Researcher: What surface does this antibody Fv cover on its target, an archaeal acylphosphatase?

The target sequence is: MVSKKIIVSGRVQGVFYRRFVYNYAIKLGLKGYVKNLVNGDVEIVVQGETSKINELIKECRKGPNGAYVENIELSEFEEKVFASFEIRY

The starting Fv is: VH: QVQLLQGGAGLLKPSETLSLTCAVYGGLFNRFDWSWIRQPPGKGLEWIGEIDSGGGTNYNPSLESRISISVDTSKNQVFLRVRFVTAADTAVYFCSGLLFPTEGTEFTNIWGQGTMVTVSS VL: DIVMTQSPLSLPVTPGEPASISCRSSQSSVGSSGVDFLVWYLQKPGQAPHLLIYLVSNRASGVPGRFSGSGSGTDFTLKISRVEVEDVGVYYCMQDYDNRFTFGQGTKLEIK

Predicted complex (target, then binder):
Amino acid sequence: MVSKKIIVSGRVQGVFYRRFVYNYAIKLGLKGYVKNLVNGDVEIVVQGETSKINELIKECRKGPNGAYVENIELSEFEEKVFASFEIRY
Amino acid sequence: QVQLLQGGAGLLKPSETLSLTCAVYGGLFNRFDWSWIRQPPGKGLEWIGEIDSGGGTNYNPSLESRISISVDTSKNQVFLRVRFVTAADTAVYFCSGLLFPTEGTEFTNIWGQGTMVTVSS
Amino acid sequence: DIVMTQSPLSLPVTPGEPASISCRSSQSSVGSSGVDFLVWYLQKPGQAPHLLIYLVSNRASGVPGRFSGSGSGTDFTLKISRVEVEDVGVYYCMQDYDNRFTFGQGTKLEIK
């Protein structure tokens, strides 16, 4: 059980990116949240098995149709336990 | 709780522009992804497209050149426009909202009552 | 383009008996765009569709326990353990694949 913060930059807002992430996180059994940042980036906080988090990161690099991912930054996240995965605003 | 009320023109001639309105009551307008779906008489459902509260759109590629979806967040309204209509555009048009879980809400999918649109031959 | 194929298209059932509806996607959910966002709707006569099942197997609020969904990849199933008269209508599956929503052609459930 690990926690990661993922910051996605590019054309990633207004292209239903958060829904794409939500759907994939639920499929993978991951917990946490996804939200749009004021600077135009998308923030994902994800908690679960390392192999499943790595699968999510691979999908996040591709993104859904209509998105263009320029960069992904990974970092550690403070150890807060999540009960579900949700979209935040 | 959240309710959708549809309005707009119901009878058109070929080549006219279809304009439909979906008014949203009960809050949470900015949290939903809004969609338009149509159903020709006696036939199945066809997704037209969607819009988020920030104005980002996603359209069915087969219709993309003729449609636009927009929002007016000050009035909590969603709009559909279909240009150059033909008899093939005759259908009941539904607006629908998808709300993904956020801050204690559950997954929600609400539908308007539908608006019958007839394009004369 | 994704094609969602439902089977059967017409389903006459005696009340109390089970029913099963199949939905098959022409595109596997494998890879970057493949997400199992599979939804089941019921459209009762004269009404708008309403949500039964979301994300393959989750019952929407207020949906009776006799409804269940299952499947993955290209093959999905809606089951009704014991059909009731109120269950009549047209059932649609819908998939979100790479930000493209596609409906099945519908299955008309009737009481015989």
């Amino acid at each position: 059980m690990v926690s990661k913060k993922i910051i996605v930059s590019g054309r990633v807002q207004g292209v239903f990116y958060r829904r794409f992430v939500y759907n994939y996180a639920i499929k993978l059994g991951l917990k946490g949240y996804v939200k749009n940042l004021v600077n135009g980036d998308v923030e994902i906080v994800v908690q679960g098995e390392t192999s499943k988090i790595n699968e999510l990161i691979k999908e996040c690099r591709k993104g859904p149709n209509g998105a263009y991912v320029e960069n992904i930054e990974l970092s550690e996240f403070e150890e807060k336990v999540f009960a579900s995965f949700e979209i935040r605003y | 709780q959240v309710q959708l009320l549809q309005g707009g023109a119901g009878l058109l001639k070929p080549s006219e522009t279809l304009s439909l309105t979906c008014a949203v009551y009960g809050g949470l307008f900015n949290r939903f992804d809004w969609s338009w779906i149509r159903q020709p008489p006696g036939k199945g459902l066809e997704w037209i497209g969607e819009i988020d509260s920030g104005g980002g759109t996603n359209y069915n590629p087969s219709l993309e050149s003729r449609i636009s979806i927009s929002v007016d967040t000050s009035k909590n309204q969603v709009f559909l426009r279909v240009r150059f209509v033909t008899a093939a555009d005759t259908a009941v048009y539904f607006c629908s909202g998808l709300l993904f879980p956020t801050e204690g809400t559950e997954f929600t999918n609400i539908w308007g009552q539908g608006t019958m649109v007839t394009v004369s031959s | 383009d994704i094609v969602m194929t439902q089977s059967p298209l017409s389903l006459p059932v005696t009340p109390g008996e089970p029913a099963s509806i199949s939905c098959r996607s022409s595109q596997s959910s494998v890879g970057s765009s493949g997400v199992d966002f599979l939804v089941w709707y019921l459209q009762k006569p004269g009404q708008a569709p309403h949500l039964l099942i979301y994300l393959v197997s989750n019952r929407a609020s207020g949906v009776p326990g006799r409804f269940s969904g299952s499947g993955s990849g290209t093959d999905f199933t809606l089951k009704i353990s014991r059909v009731e008269v109120e269950d009549v209508g047209v059932y649609y599956c819908m998939q979100d694949y790479d930000n493209r929503f596609t409906f099945g052609q519908g299955t008309k459930l009737e009481i015989k």

Modeller: It covers a helix bearing Arg19 and Tyr22, the preceding loop around Phe16, another loop around Asn65, and the C-terminal stretch from Glu86 to Tyr89. Binder residues are marked VH or VL and numbered sequentially along each chain; unmarked residues are the target's. All structures and effects here are computed predictions, so real binding may differ.

Researcher: What does VH D52E/VH F100Y/VL G34S do?

Modeller: Originally, VH Asp52 rests on Phe16, VH Phe100 lies against Arg19, Tyr22 and Ile87, and the VL Gly34 backbone hydrogen-bonds to Lys27. This mutant is expected to enhance affinity and becomes the template, the design that further mutations build on. VH Glu52 bonds to the Gly14 and Phe16 backbones and forms a salt bridge with Arg18. VH Tyr100 keeps the same partners, while VL Ser34 bonds to Tyr24. The longer acid's reach may help, though no mutation is isolated.

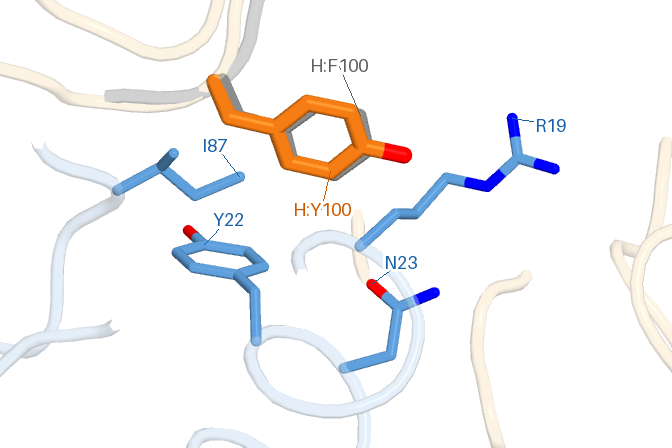
VH F100Y beside Arg19, Tyr22 and Ile87, with the old side chain gray, the new one orange and target residues blue. Each close-up shows one of several predicted models, with close polar atoms joined by dashes; the discussion ignores those that don't recur across predictions.

Researcher: And VH E52Y/VL S32K?

Modeller: VH Glu52 holds the Phe16 loop and Arg18, while VL Ser32 grazes Tyr24, Glu59 and Lys62. Affinity is expected to fall sharply. VH Tyr52 still touches the loop but loses the hydrogen bonds and salt bridge, probably outweighing a new bond from the VL Lys32 backbone to Tyr24.

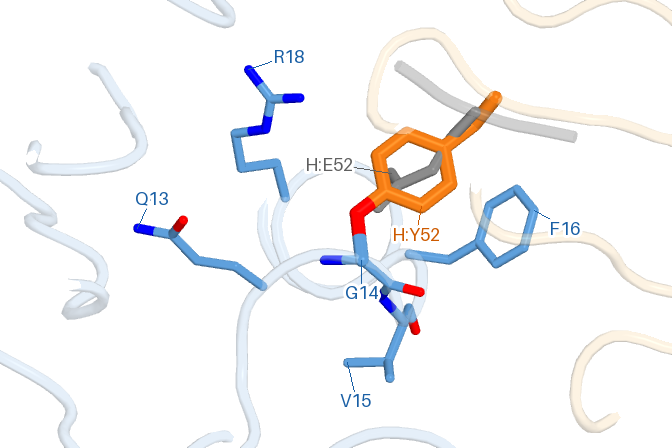
VH E52Y near Gly14, Phe16 and Arg18.

Researcher: What about VH P101F?

Modeller: VH Pro101 sits against Tyr22 and pairs backbone to backbone with Ile87. The mutation is expected to reduce affinity greatly. Phenylalanine keeps both contacts and adds Glu86, so contacts don't explain it. Proline's rigidity may be shaping CDR-H3.

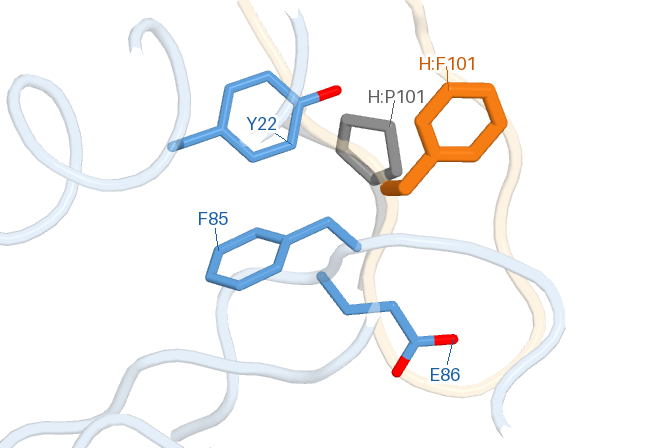
VH P101F with Tyr22, Phe85 and Glu86.

Researcher: How does VH I51L/VH Y100N/VL S34W fare?

Modeller: VH Ile51 skims Phe16, VH Tyr100 spans Arg19, Tyr22 and Ile87, and the VL Ser34 backbone bonds to Tyr24. A large reduction in affinity is expected. VH Leu51 stays peripheral, VH Asn100 retains only Ile87, and VL Trp34 loses the bond. Removing the ring that links the target's helix and tail plausibly contributes.

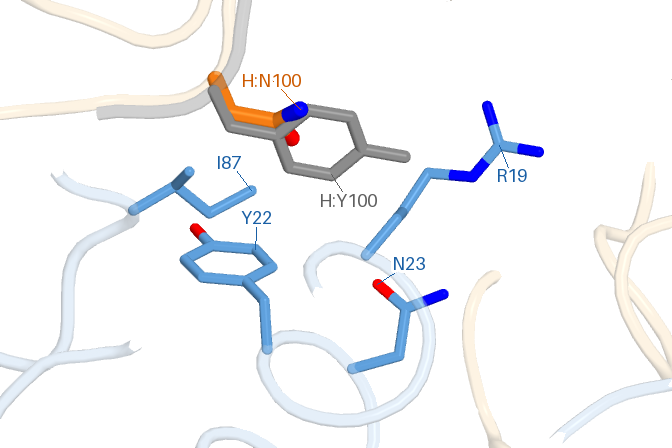
VH Y100N with Arg19, Tyr22 and Ile87.

Researcher: And VH N58W/VL V35W?

Modeller: VH Asn58 meets Phe16, and VL Val35 meets Asn23 and Tyr24. The pair is expected to reduce affinity. VH Trp58 adds contact with Asn65, but VL Trp35 has no stable partner and VL Asn99 loses its bond to Arg19. Tryptophan may be too bulky for valine's place on the helix.

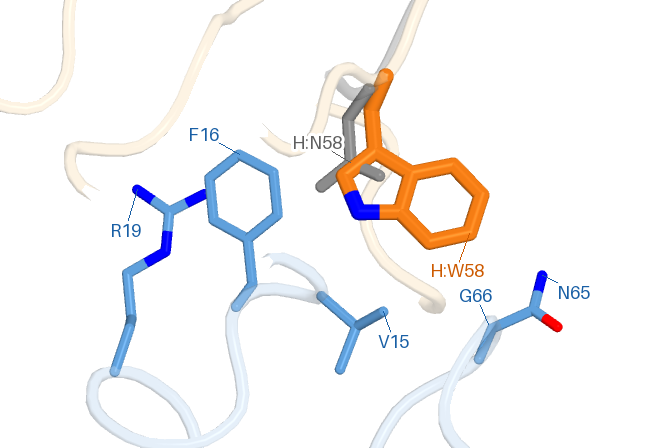
VH N58W near Phe16, Arg19 and Asn65.

Researcher: What does VL F101Y do?

Modeller: VL Phe101 lies against Arg19. Predicted affinity hardly moves. The added hydroxyl bonds to Arg19 while VH Asp33 loses its salt bridge there, so one polar contact seems to replace another.

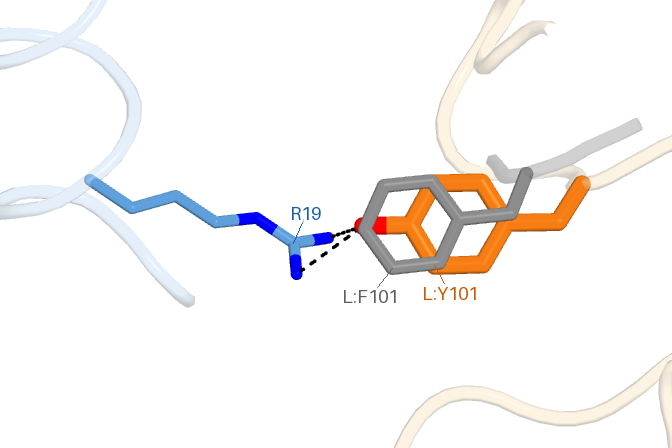
VL F101Y beside Arg19.

Researcher: And VL S33M?

Modeller: VL Ser33 bonds to Tyr24 through its backbone. Affinity is expected to stay about level. Methionine only brushes Tyr24, but a new salt bridge from VL Asp36 to Lys27 may compensate.

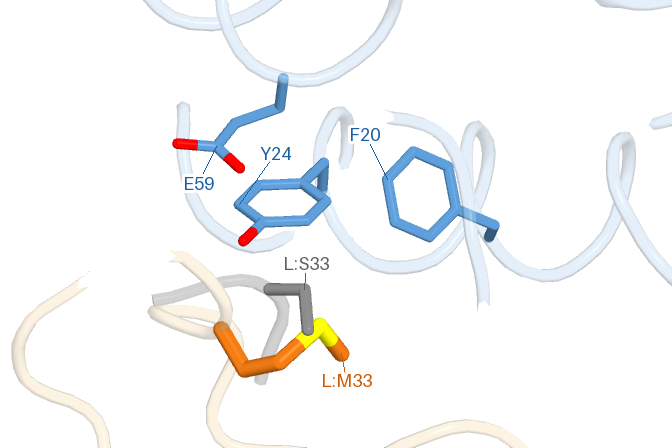
VL S33M near Phe20, Tyr24 and Glu59.

Researcher: What about VH D33Y?

Modeller: VH Asp33, in CDR-H1, forms a salt bridge with Arg19. This mutation is expected to enhance affinity, and it joins the template. Tyrosine lies against both Phe16 and Arg19. With VH Glu50 available to pair with the arginine, a ring covering these side chains is probably worth more than another acid.

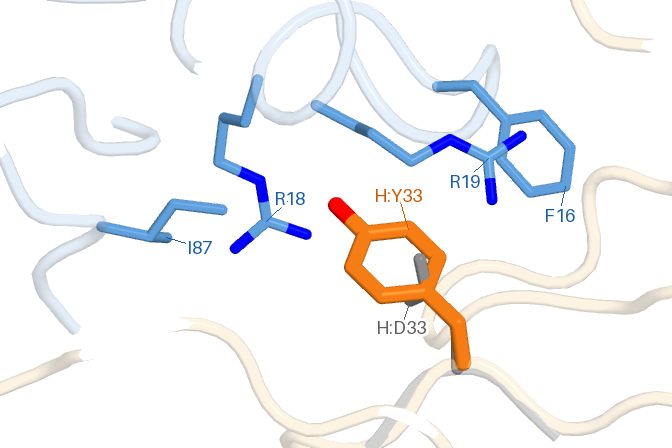
VH D33Y with Phe16, Arg18, Arg19 and Ile87.

Researcher: How does VL D96L fare?

Modeller: In this template VL Asp96 only grazes Arg19 and Asn23. No real change in affinity is expected. Leucine settles against Arg19, while VL Asn99 trades its bond to Arg19 for one to the Asn65 backbone, apparently an even exchange.

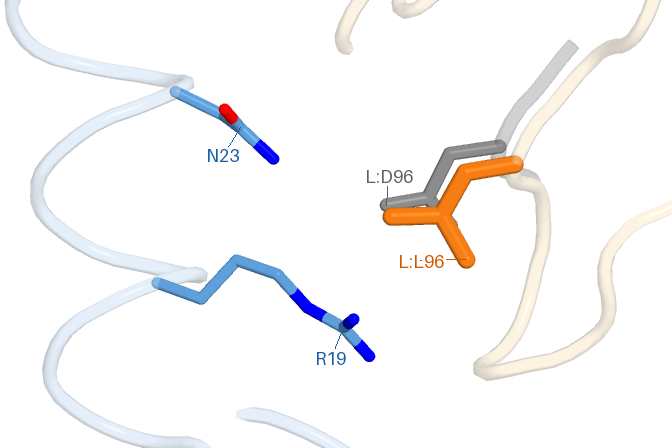
VL D96L beside Arg19 and Asn23.

Researcher: And VH R31H/VL D96L?

Modeller: VH Arg31 rests on Tyr89 and bonds to it through its own backbone; VL Asp96 is still marginal. Expected affinity is again similar, so neither mutation is kept. Histidine preserves both Tyr89 contacts and leucine again meets Arg19, suggesting that neither original charge is essential.

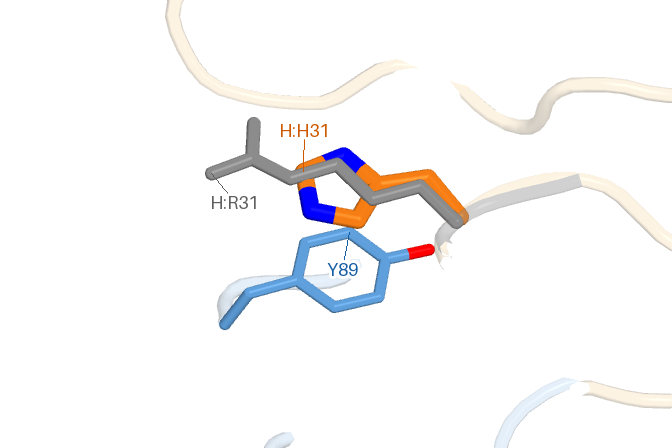
VH R31H beside Tyr89.

Researcher: What does VH E52Q/VH G104I/VL S33A do?

Modeller: VH Glu52 bonds to the Gly14 and Val15 backbones and pairs with Arg18. VH Gly104 skims Glu86, and VL Ser33 skims Tyr24. The mutant is expected to reduce affinity. VL Ala33 rests on Tyr24, but VH Gln52 loses the backbone bonds and keeps only a hydrogen bond to Arg18. VH Ile104 finds no lasting partner, and CDR-H3 loses its bonds to Ile87. Either VH site could be responsible.

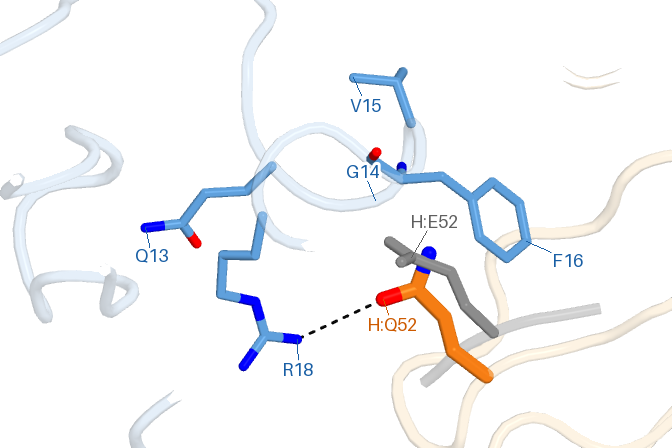
VH E52Q near Gly14, Val15, Phe16 and Arg18.

Researcher: And VH P101V/VH E103K?

Modeller: VH Pro101 contacts Tyr22 and Ile87, and the VH Glu103 backbone bonds to Glu86. Reduced affinity is expected. Valine keeps proline's contacts, but lysine loses the Glu86 bond and VH Thr102 slips off Tyr89, perhaps because the loop shifts.

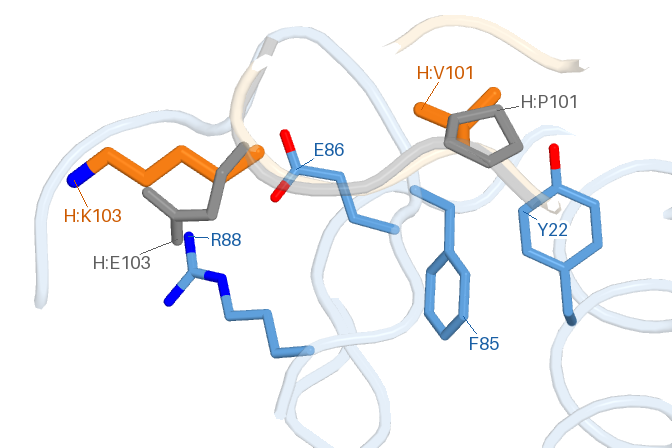
VH P101V/VH E103K with Tyr22, Glu86 and Arg88.

Researcher: What about VH E52Y/VL S32R?

Modeller: VH Glu52 grips the Phe16 loop and Arg18, while VL Ser32 brushes Tyr24. Together the mutations are expected to reduce affinity. VL Arg32 reaches Gly63 and Pro64, and VH Tyr52 hydrogen-bonds to Arg18, but these apparently cannot replace glutamate's charge and its bonds to the loop backbone.

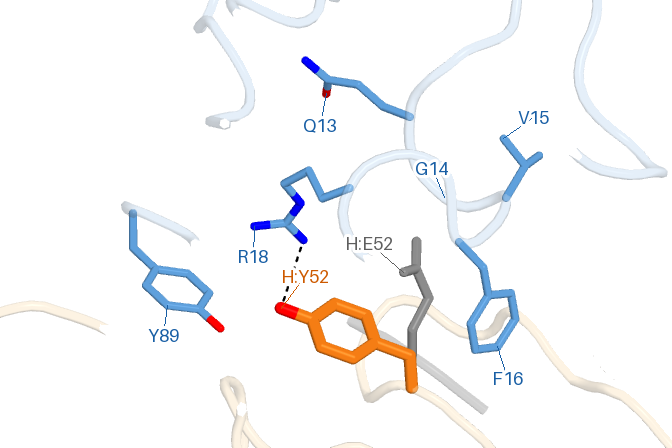
VH E52Y near Gly14, Phe16, Arg18 and Tyr89.

Researcher: How does VH G54D/VL S32K fare?

Modeller: VH Gly54 has no stable contact, and VL Ser32 only brushes Tyr24. Enhanced affinity is expected, and both mutations enter the template. VH Asp54 pairs with Arg18 and bonds to Asn36 and the Gly14 backbone. VL Lys32 lies along Lys62 and bonds to it through its backbone. A second acid plausibly suits Arg18, though either mutation may contribute.

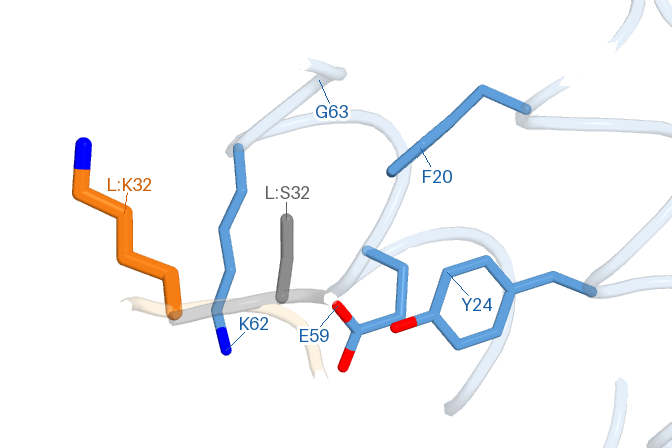
VL S32K near Tyr24, Glu59 and Lys62.

Researcher: And VH Y33W/VH D54N?

Modeller: VH Tyr33 covers Phe16, Arg19 and Ile87, while VH Asp54 holds Gly14, Arg18 and Asn36. This mutant is expected to reduce affinity. Tryptophan touches Arg18 instead of Arg19, and asparagine loses the aspartate's polar bonds. Since asparagine and aspartate are similar in size, charge may matter, but so may the larger ring.

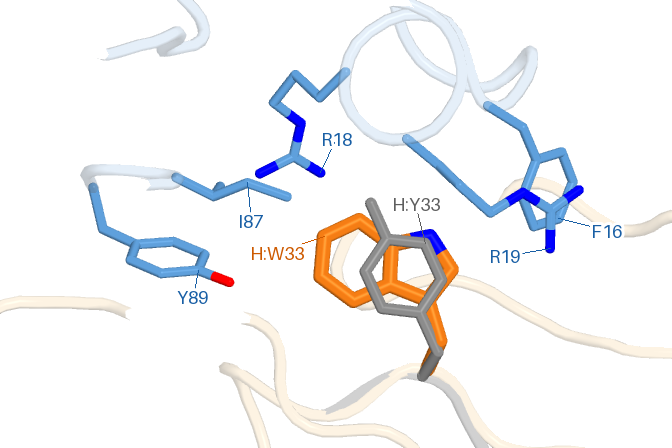
VH Y33W with Phe16, Arg18, Arg19 and Ile87.

Researcher: What does VH R31M/VH T102R do?

Modeller: Both original residues touch Tyr89, and VH Thr102 also bonds to the Ile87 backbone. Affinity is expected to drop. Methionine preserves the Tyr89 contacts, whereas VH Arg102 merely skims Glu86 and Ile87, and VH Pro101 loses its backbone pairing. Losing threonine's short, well-placed hydroxyl is the likelier cause.

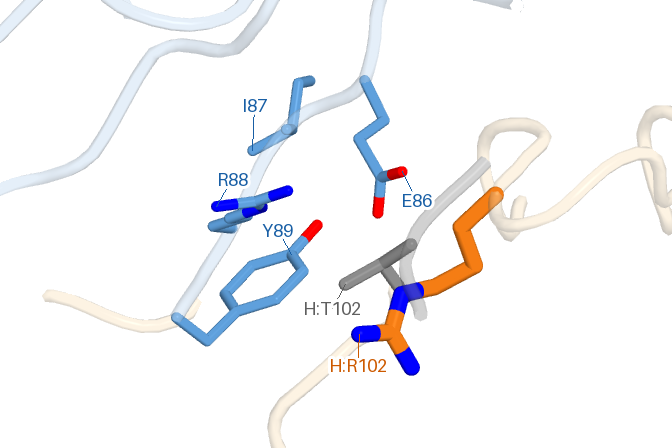
VH T102R beside Glu86, Ile87 and Tyr89.

Researcher: What about VH P101I/VL S33P?

Modeller: VH Pro101 meets Tyr22 and Ile87; VL Ser33 now touches Tyr24 and bonds to Glu59. The pair is expected to reduce affinity. Isoleucine keeps the Ile87 bond but leaves Tyr22 for Glu86, and VL Pro33 touches Glu59 without bonding to it. These losses may outweigh new VL bonds to the helix, including Arg19 and Tyr24.

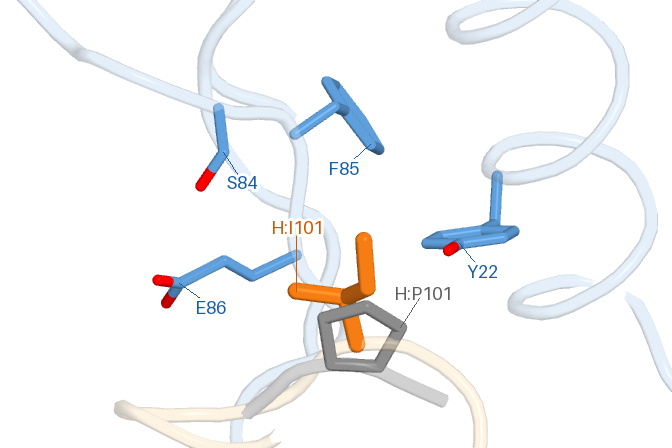
VH P101I with Tyr22, Phe85 and Glu86.

Researcher: And VH R31S/VH G56K?

Modeller: VH Arg31 holds Tyr89, and VH Gly56 grazes Gly14 and Phe16. The expected reduction in affinity is large. Serine keeps the Tyr89 contacts and lysine presses on Gly14 and Phe16, but VH Glu52, VH Ser53 and VH Asp54 lose bonds to Val15, Arg18 and Gly14, respectively. Replacing glycine may distort CDR-H2.

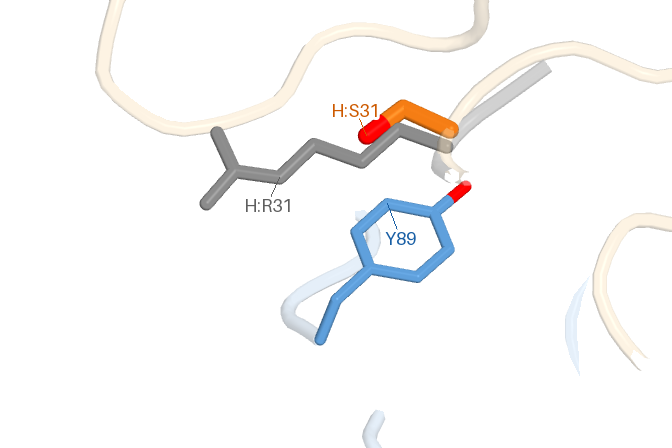
VH R31S beside Tyr89.

Researcher: Which design comes out best overall?

Modeller: The template carrying VH D33Y/D52E/G54D/F100Y and VL S32K/G34S. These mutations are expected to enhance affinity greatly over the start, and the interface is predicted with confidence.

Its sequence is: VH: QVQLLQGGAGLLKPSETLSLTCAVYGGLFNRFYWSWIRQPPGKGLEWIGEIESDGGTNYNPSLESRISISVDTSKNQVFLRVRFVTAADTAVYFCSGLLYPTEGTEFTNIWGQGTMVTVSS VL: DIVMTQSPLSLPVTPGEPASISCRSSQSSVGKSSVDFLVWYLQKPGQAPHLLIYLVSNRASGVPGRFSGSGSGTDFTLKISRVEVEDVGVYYCMQDYDNRFTFGQGTKLEIK

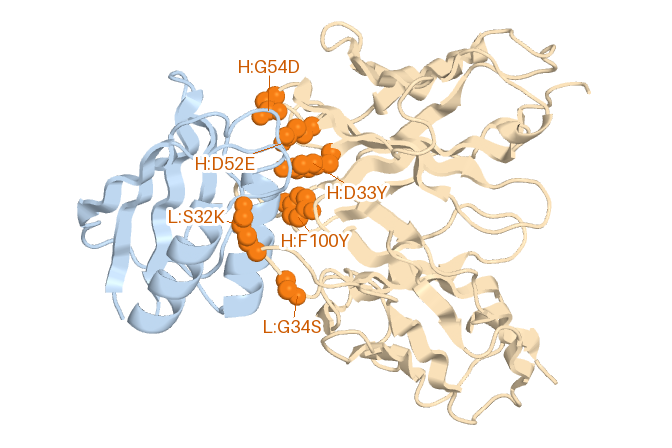
The final complex, with the target pale blue, the binder pale orange and side chains that differ from the start as orange spheres.

Researcher: So what does this target want from a binder?

Modeller: The predictions favor acids facing Arg18 and the neighboring loop backbone: glutamate at VH 52 and aspartate at VH 54. Around Phe16, Arg19 and Tyr22 they favor aromatic cover from VH Tyr33 and VH Tyr100, with VH Glu50 balancing Arg19. Along the target's tail they favor VH Pro101 and VH Thr102, both bonded to the Ile87 backbone. In CDR-L1, VL Lys32 reaches Lys62, while small residues at VL 33 to 35 fit against Tyr24.

VH 31, VL 96 and VL 101 appear to tolerate some change. The predictions argue against replacing VH Pro101 and, less surely because those mutations came in combinations, against neutralizing the CDR-H2 acids, removing the VH 100 ring, or putting large side chains at VH 56, VH 102, VL 34 or VL 35.